# Reading a minibinder's interface with a phage Holliday junction resolvase

The starting design is a 65-residue minibinder, modelled with its first strand lying along a strand of the target, a Holliday junction resolvase from an uncultured Caudovirales phage.

Target sequence: MPKKINSRAKGCRGERLWRDVLREEGFTARRGQQYAGGTDSPDVLCEDLNLHMEVKCVESLNLTNATEQATRDSAGKPWIVAHKKNRTPWLVTMNADTFFKLLREGMDGLK

Starting binder sequence: MTLQLVTIDGERRRLIFYFRDDDGRDYVANVSIDSDADVNAVAEPAARAMSRRNLDRVRRFLASR

Modelled complex:
């Protein structure tokens, strides 16, 4: 079997796209770095928001698996899953509780 | 019935609510965030995919928040 295309590069493209969305909206954002295995690093870091961000750029998303991963990796912080298929808009999914805190309190609801 | 997740669809200016009942069944409802919209105009596409009772449950839940 020939070597697969670098799968990190493919996953990184989705993260770069979401980082750029955040930057276009005026946030300070960068991609998370994963050097050691078992890290809880988010896929995209945003200094302006207390919000763990997972990014999924896939044609068929298992939302249950993605949200369970975000729950584990966020370690108790509020989290989102930013997700899209090719040539479709970004969607953002979160716990309902986090959504209502944001509606009532704005960014203070993330504390 | 409990509300589990919310998906924000900014391009379409809608929210997608994910509910689970006590039997573990999942329900999905879409709500326009621009709405002043007539609830019936938002509800008619959803009525084909969701019973009136489930839509009324979602509406009552949102009103109680």
């Amino acid at each position: 079997m020939p070597k697969k295309i670098n799968s990190r590069a493919k996953g990184c493209r989705g993260e770069r796209l979401w980082r750029d969305v955040l930057r276009e909206e005026g946030f300070t954002a960068r991609r998370g770095q994963q050097y050691a295995g078992g890290t809880d690093s988010p896929d995209v870091l945003c200094e302006d928001l207390n919000l763990h961000m997972e990014v999924k750029c896939v044609e068929s998303l298992n939302l249950t698996n993605a949200t369970e991963q975000a729950t584990r990796d966020s370690a108790g912080k509020p989290w989102i899953v930013a997700h899209k298929k090719n040539r479709t808009p970004w969607l953002v999914t979160m716990n309902a509780d986090t959504f209502f805190k944001l509606l009532r309190e704005g960014m203070d609801g993330l504390k | 019935m409990t509300l589990q997740l919310v998906t924000i669809d900014g391009e379409r200016r809608r929210l997608i609510f994910y509910f689970r009942d006590d039997d573990g069944r999942d329900y999905v409802a879409n709500v326009s965030i621009d709405s002043d919209a007539d609830v019936n105009a938002v509800a008619e596409p959803a009525a084909r995919a969701m019973s009136r009772r489930n839509l009324d449950r979602v509406r009552r839940f949102l009103a109680s928040r």

Every structure and binding effect here is computed, and none is measured.

The backbones of binder Gln4, Val6 and Ile8 hydrogen-bond to those of target Ala96, Met94 and Val92, respectively. Binder Val6, Ile8 and Leu15 gather around target Phe99, while binder Leu3, Phe61 and Arg65 meet target Phe100. Each round mutates the best binder so far, called the reference, and is judged against it.

## 1. V6Q/E11L/L62D

Is this binder improved by V6Q/E11L/L62D?

Result: It appears not; predicted binding worsens sharply, and no reliable complex emerges. In the reference, binder Val6 rests against target Ala96 and Phe99, Glu11 touches target Pro89, and Leu62 has no lasting target contact. Polar glutamine may suit that greasy patch poorly, and aspartate could disturb the binder's second helix, but the effects cannot be separated.

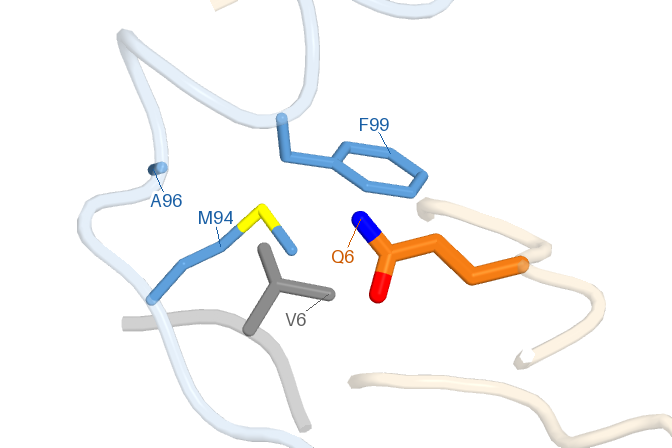
V6Q laid onto the reference pose near target Met94, Ala96 and Phe99, with the old side chain gray, the new one orange and target residues blue. The close-ups each come from a single predicted structure, whose polar contacts are dashed; a bond that most other predictions lack is treated as absent in the text.

## 2. I8F/F61M/R65Y

Does I8F/F61M/R65Y impair binding to the target?

Result: No; predicted binding is left about intact. Binder Phe8 keeps the backbone bond to target Val92 but loses isoleucine's contact with Phe99. Binder positions 61 and 65 both leave target Phe100, while Met61 and Arg57 reach target Leu103. Losses and gains may balance, and the reference stays.

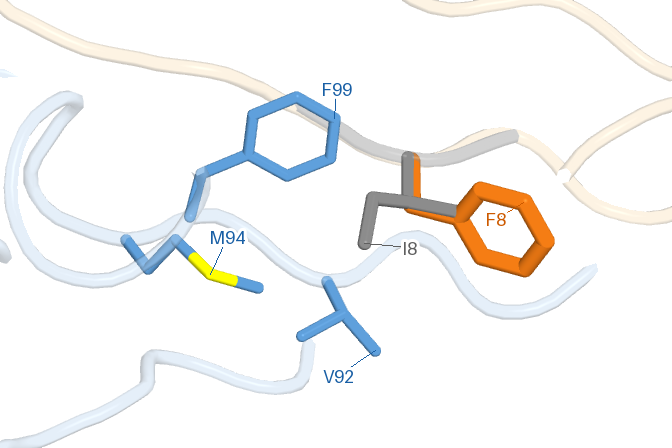
I8F beside target Val92, Met94 and Phe99.

## 3. L5F/E11S/S51L

Does L5F/E11S/S51L reduce the binder's affinity for the target?

Result: No, predicted affinity stays much as it is. Binder Phe5 still touches target Thr67 and trades Thr93 for Trp79, suggesting room for a ring. Binder Ser11 meets target Pro89 as glutamate did, and helix position 51 remains off the interface. The mutations are not kept.

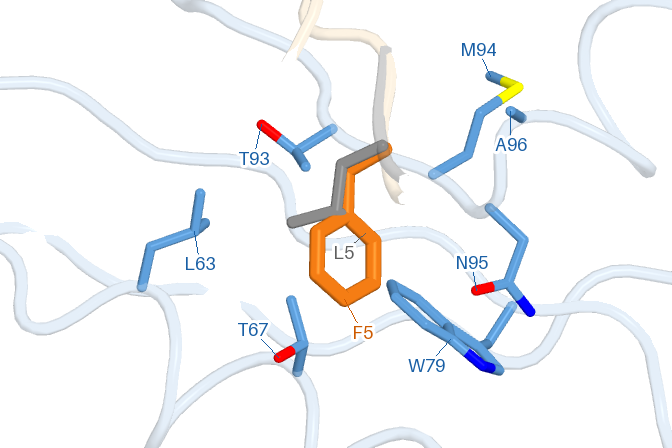
L5F among target residues including Thr67, Trp79 and Thr93.

## 4. L15N/Y18W/L62K

Does L15N/Y18W/L62K do anything to binding at all?

Result: Yes, it greatly weakens predicted binding, leaving the placement uncertain. On the binder's second strand, Leu15 ordinarily touches target Phe99 and Tyr18 touches target Leu63. Asparagine removes hydrophobic surface and tryptophan adds bulk; either could hurt, as could a charge at helix position 62.

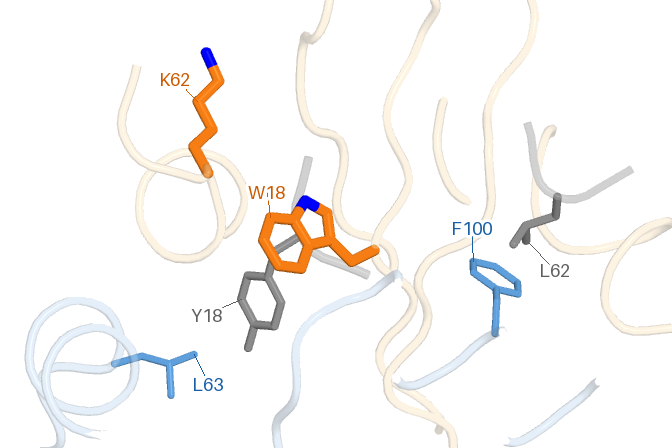
Y18W and L62K laid onto the reference pose, with target Leu63 and Phe100.

## 5. L3H/I8K/E11V

Is the binder improved by L3H/I8K/E11V?

Result: It appears not; computed binding is far worse, with no dependable pose. Binder Leu3 covers target Ala96 and Phe100 in the reference, and Ile8 lies against target Phe99. Histidine and lysine bring polarity to these nonpolar surfaces, a plausible cost, though the loop change beside target Pro89 may contribute.

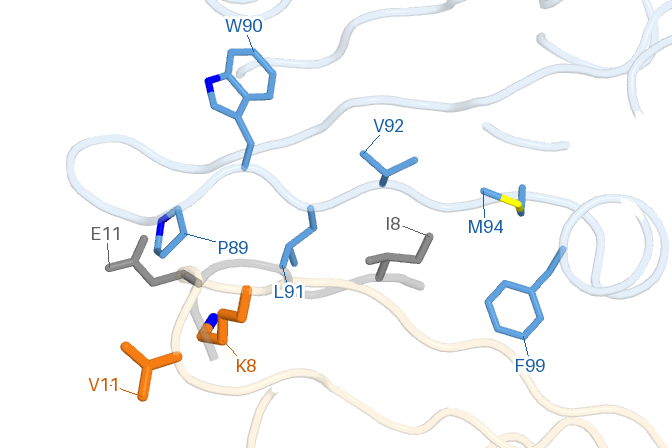
I8K and E11V laid onto the reference pose near target Pro89, Val92 and Phe99.

## 6. L15A/F17I/L62F

Does L15A/F17I/L62F impair binding?

Result: Yes, predicted binding is badly impaired, and the model cannot settle on a complex. Alanine shortens the binder side chain that reached target Phe99. Binder Phe17 and Leu62 have no regular target partners, so any harm from replacing them may come through the binder's own fold.

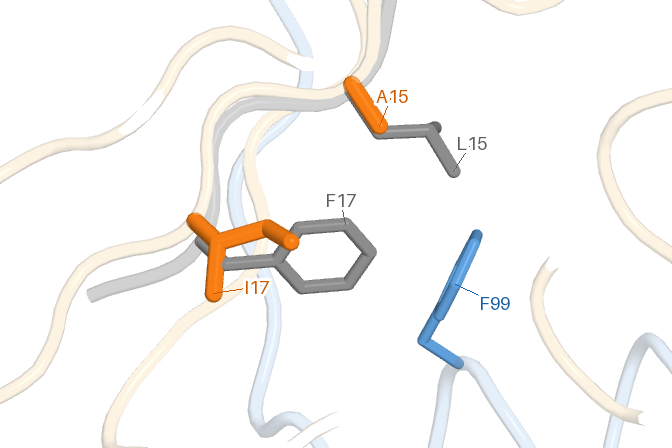
L15A and F17I, with target Phe99.

## 7. D9R

Does D9R reduce the binder's affinity?

Result: Yes, it reduces predicted affinity greatly, and no convincing pose remains. Binder Asp9 sits at the end of the first strand against target Leu91. Arginine is longer and reverses the charge, and either difference might unsettle this spot. That one contact does little to explain so large a loss.

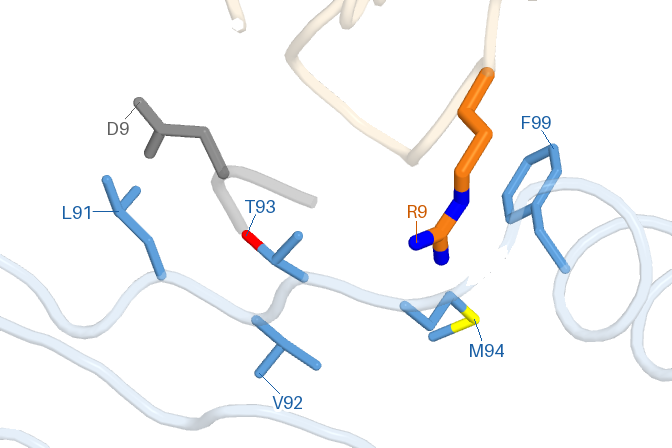
D9R laid onto the reference pose near target Leu91, Val92 and Thr93.

## 8. V6K/D9W/R65M

Does V6K/D9W/R65M do anything to binding?

Result: Yes, modelled binding weakens drastically, without a trustworthy complex. Lysine replaces the binder valine facing target Ala96 and Phe99, and tryptophan replaces the small aspartate beside target Leu91. Both could be poor fits. Removing binder Arg65's positive charge near target Arg104 does not rescue the combination.

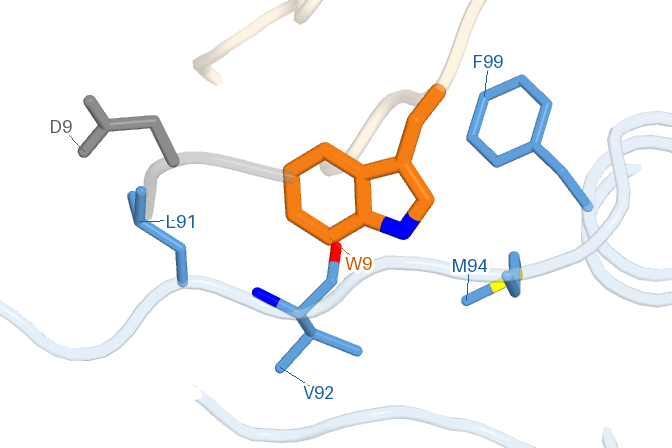
D9W laid onto the reference pose near target Leu91, Val92 and Met94.

## 9. R57L

Is the binder improved by R57L?

Result: It appears so; predicted binding strengthens. Arg57, on the binder's second helix, had no stable target contact, whereas leucine nestles against target Phe100, Leu103 and Arg104. Binder Asn54 gains a hydrogen bond to target Arg104, although binder Arg53 also approaches that like charge. Closer engagement between the helices probably accounts for the gain. This variant becomes the reference.

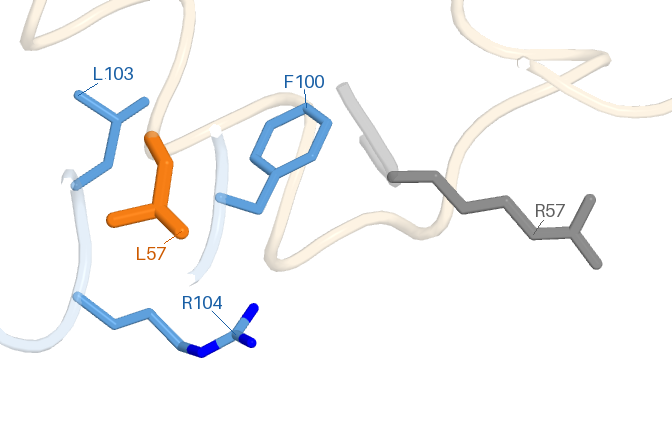
R57L with target Phe100, Leu103 and Arg104, the earlier binder laid onto the new pose.

## 10. Q4M/A46E/L57A

Does Q4M/A46E/L57A impair binding?

Result: No, it improves predicted binding greatly. Binder Met4 retains the backbone bond to target Ala96, helix position 46 stays off the interface, and Ala57 only grazes target Phe100. Elsewhere, binder Val58 gains target Phe99 and Leu103, and binder Arg12 gains target Pro89. Target Arg104 loses both its bond to binder Asn54 and its unfavorable neighbor, binder Arg53.

The helix may have settled into a better position, but no single mutation can take the credit. All three enter the reference.

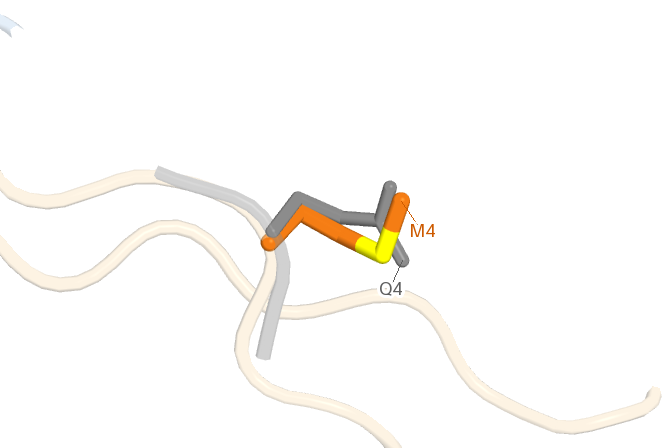
Q4M, with no target residue close enough to be drawn.

## 11. R12I

Does R12I reduce the binder's affinity?

Result: Yes, predicted affinity falls steeply. Arg12, in the binder's loop, leans on target Pro89, and isoleucine fails to hold that contact. Binder Val58 also loses target Leu103. A long, flexible, charged side chain seems to serve this loop better than a short, branched, greasy one.

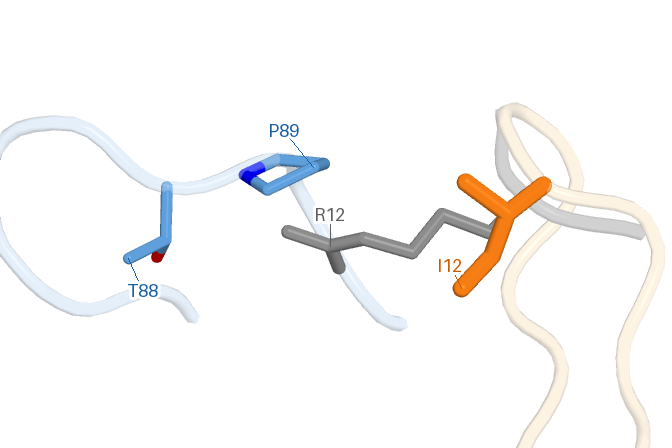
R12I beside target Thr88 and Pro89.

## 12. D9L/R12K/L15M

Does D9L/R12K/L15M do anything to binding?

Result: Yes, it severely weakens predicted binding, and the pose becomes unreliable. The replaced binder residues, Asp9, Arg12 and Leu15, touched target Leu91, Pro89 and Phe99, respectively. Lysine and methionine are fairly conservative substitutes, which makes the loss of polar Asp9 a suspect, though not a proven cause.

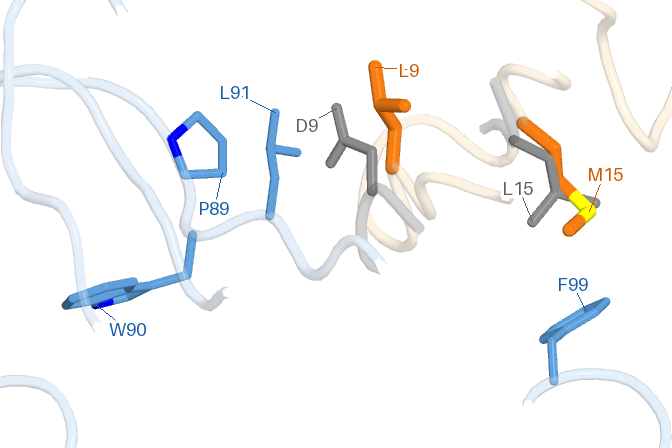
D9L and L15M with target Pro89, Leu91 and Phe99.

## 13. T7K/E11I/F61W

Is the binder improved by T7K/E11I/F61W?

Result: It appears not; predicted binding is much worse, with no credible placement. Binder Thr7 normally touches target Leu91 and hydrogen-bonds to Thr93, a setting that lysine may crowd. Binder Phe61, by now against target Leu103 and Arg104, also grows, and loop position 11 loses its charge. Any of these could matter.

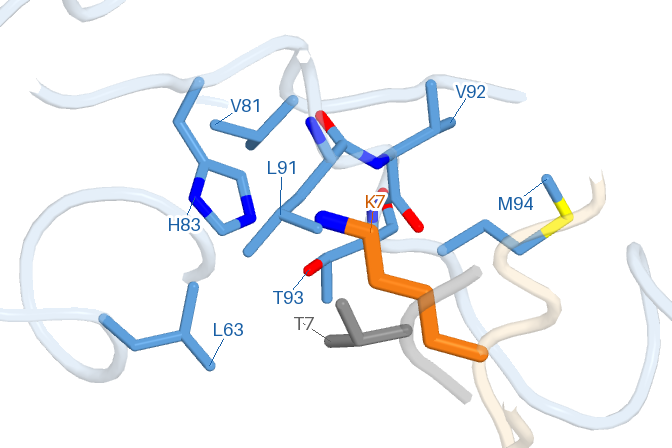
T7K laid onto the reference pose near target His83, Leu91 and Thr93.

## 14. D9N/R12K/R65S

Does D9N/R12K/R65S impair binding?

Result: No; computed binding is essentially intact. Binder Asn9 keeps target Leu91, and Lys12 keeps target Pro89. Binder Ser65 gives up arginine's hydrogen bond to the backbone of target Leu103. Position 9 thus seems to need a small polar residue more than a negative charge, and lysine at 12 looks an unlikely sole cause of round 12's loss. The reference stands.

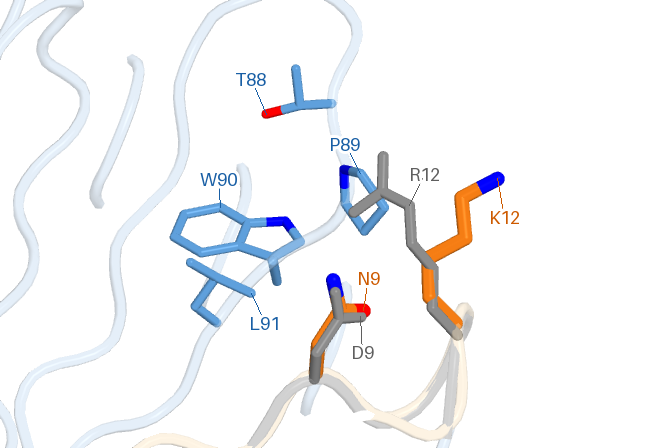
D9N and R12K beside target Pro89, Trp90 and Leu91.

## 15. T7V/A57L/R65V

Does T7V/A57L/R65V reduce the binder's affinity?

Result: No, it leaves predicted affinity about as is. Binder Val7, shaped like threonine, touches target Leu91 and Thr93 without the hydrogen bond, suggesting that shape matters more here. Binder Leu57 contacts target Phe100 more fully than alanine, while Val65 loses the bond to target Leu103. The changes may offset one another, and none is kept.

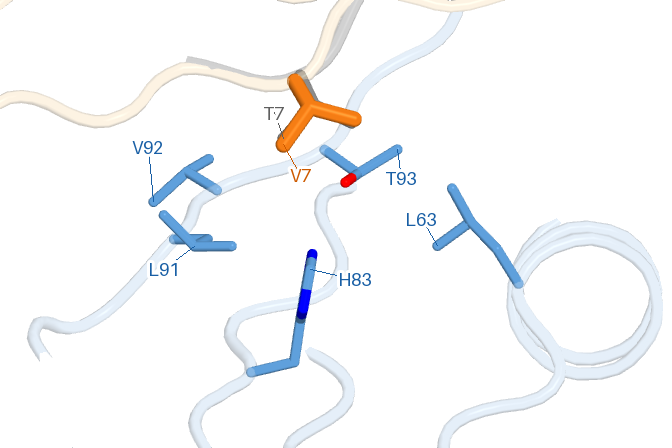
T7V among target residues including His83, Leu91 and Thr93.

## 16. E11W

Does E11W do anything to binding?

Result: Yes, it weakens predicted binding. Binder Trp11 touches target Pro89 just as glutamate does, so the contacts offer no explanation. Since serine was tolerated in round 3, this loop position may prefer polar side chains to hydrophobic ones.

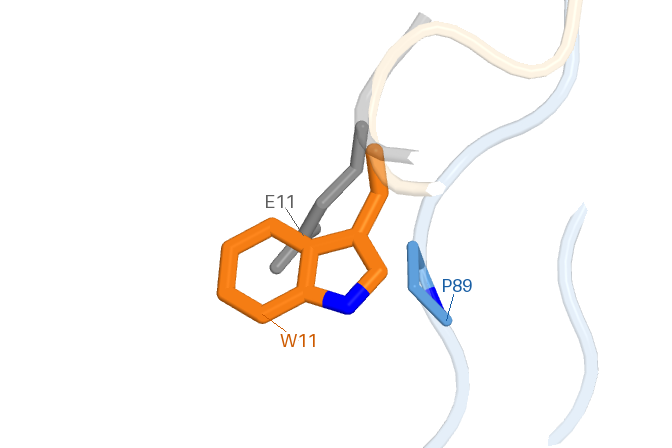
E11W beside target Pro89.

## 17. L3E/N54Q/F61L

Is the binder improved by L3E/N54Q/F61L?

Result: It appears not; predicted binding worsens greatly. Binder Glu3 loses leucine's contact with target Ala96, Gln54 loses asparagine's with target Phe100, and Leu61 exchanges target Leu103 for Phe100 while keeping Arg104.

Binder Met4 and Phe17 now touch target Ala96, and Val6 touches target Met94, but binder Leu5 and Arg12 lose target Thr93 and Pro89. Such scattered changes suggest that the whole binder has shifted.

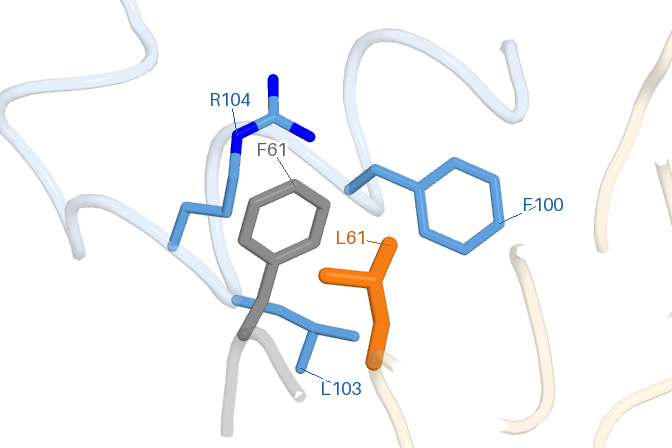
F61L with target Phe100, Leu103 and Arg104, the earlier binder laid onto the new pose.

## 18. E44N/N54R/A57R

Does E44N/N54R/A57R impair binding?

Result: No, it improves predicted binding. Binder Arg54 keeps asparagine's contact with target Phe100, and Arg57 lies against the ring that alanine only brushed. Loop position 44 stays off the interface, and binder Val58 loses target Leu103. Arginine's long stem and flat charged tip can suit an aromatic ring, though no mutation is tested alone here. All three are carried forward.

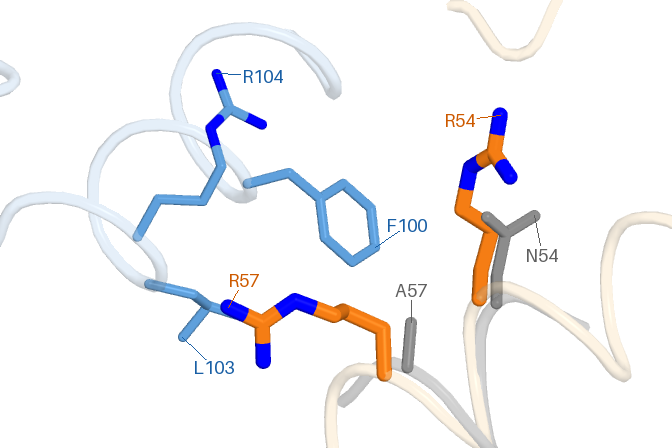
N54R and A57R with target Phe100, Leu103 and Arg104.

## What this target wants from a binder

The best design overall comes from round 18, with a confidently modelled interface and predicted binding far better than at the start.

Final binder sequence: MTLMLVTIDGERRRLIFYFRDDDGRDYVANVSIDSDADVNAVANPEARAMSRRRLDRVRRFLASR

It carries Q4M/E44N/A46E/N54R. Binder position 57 is arginine again but now touches target Phe100, a reminder that a residue's role depends on its surroundings.

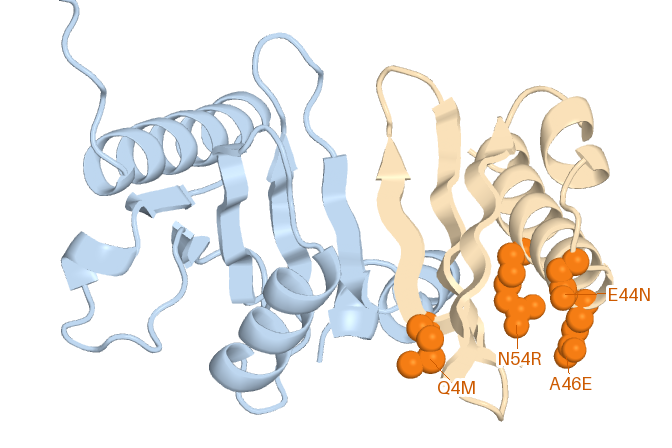
The final complex, with the target pale blue, the binder pale orange and side chains that differ from the start as orange spheres.

The predictions favor a strand whose positions 4, 6 and 8 make backbone bonds to target Ala96, Met94 and Val92. They favor hydrophobic side chains at binder positions 3, 5, 6 and 8, a compact threonine or valine at 7, and aspartate or asparagine at 9. Beside target Pro89, they favor a polar residue at binder position 11 and arginine or lysine at 12.

On the binder's helix, the favored arrangement has Arg54, Arg57 and Val58 around target Phe100, with Val58 also reaching target Phe99 and Phe61 meeting target Leu103. Binder Tyr18 retains target Leu63, while position 65 appears forgiving.

The clearest changes to avoid are D9R, R12I and E11W, each predicted to weaken binding on its own. Polar or charged residues at binder positions 3, 6 and 8, lysine at 7, and replacements of Leu15 or Leu62 also look risky, although that evidence comes only from combined mutations.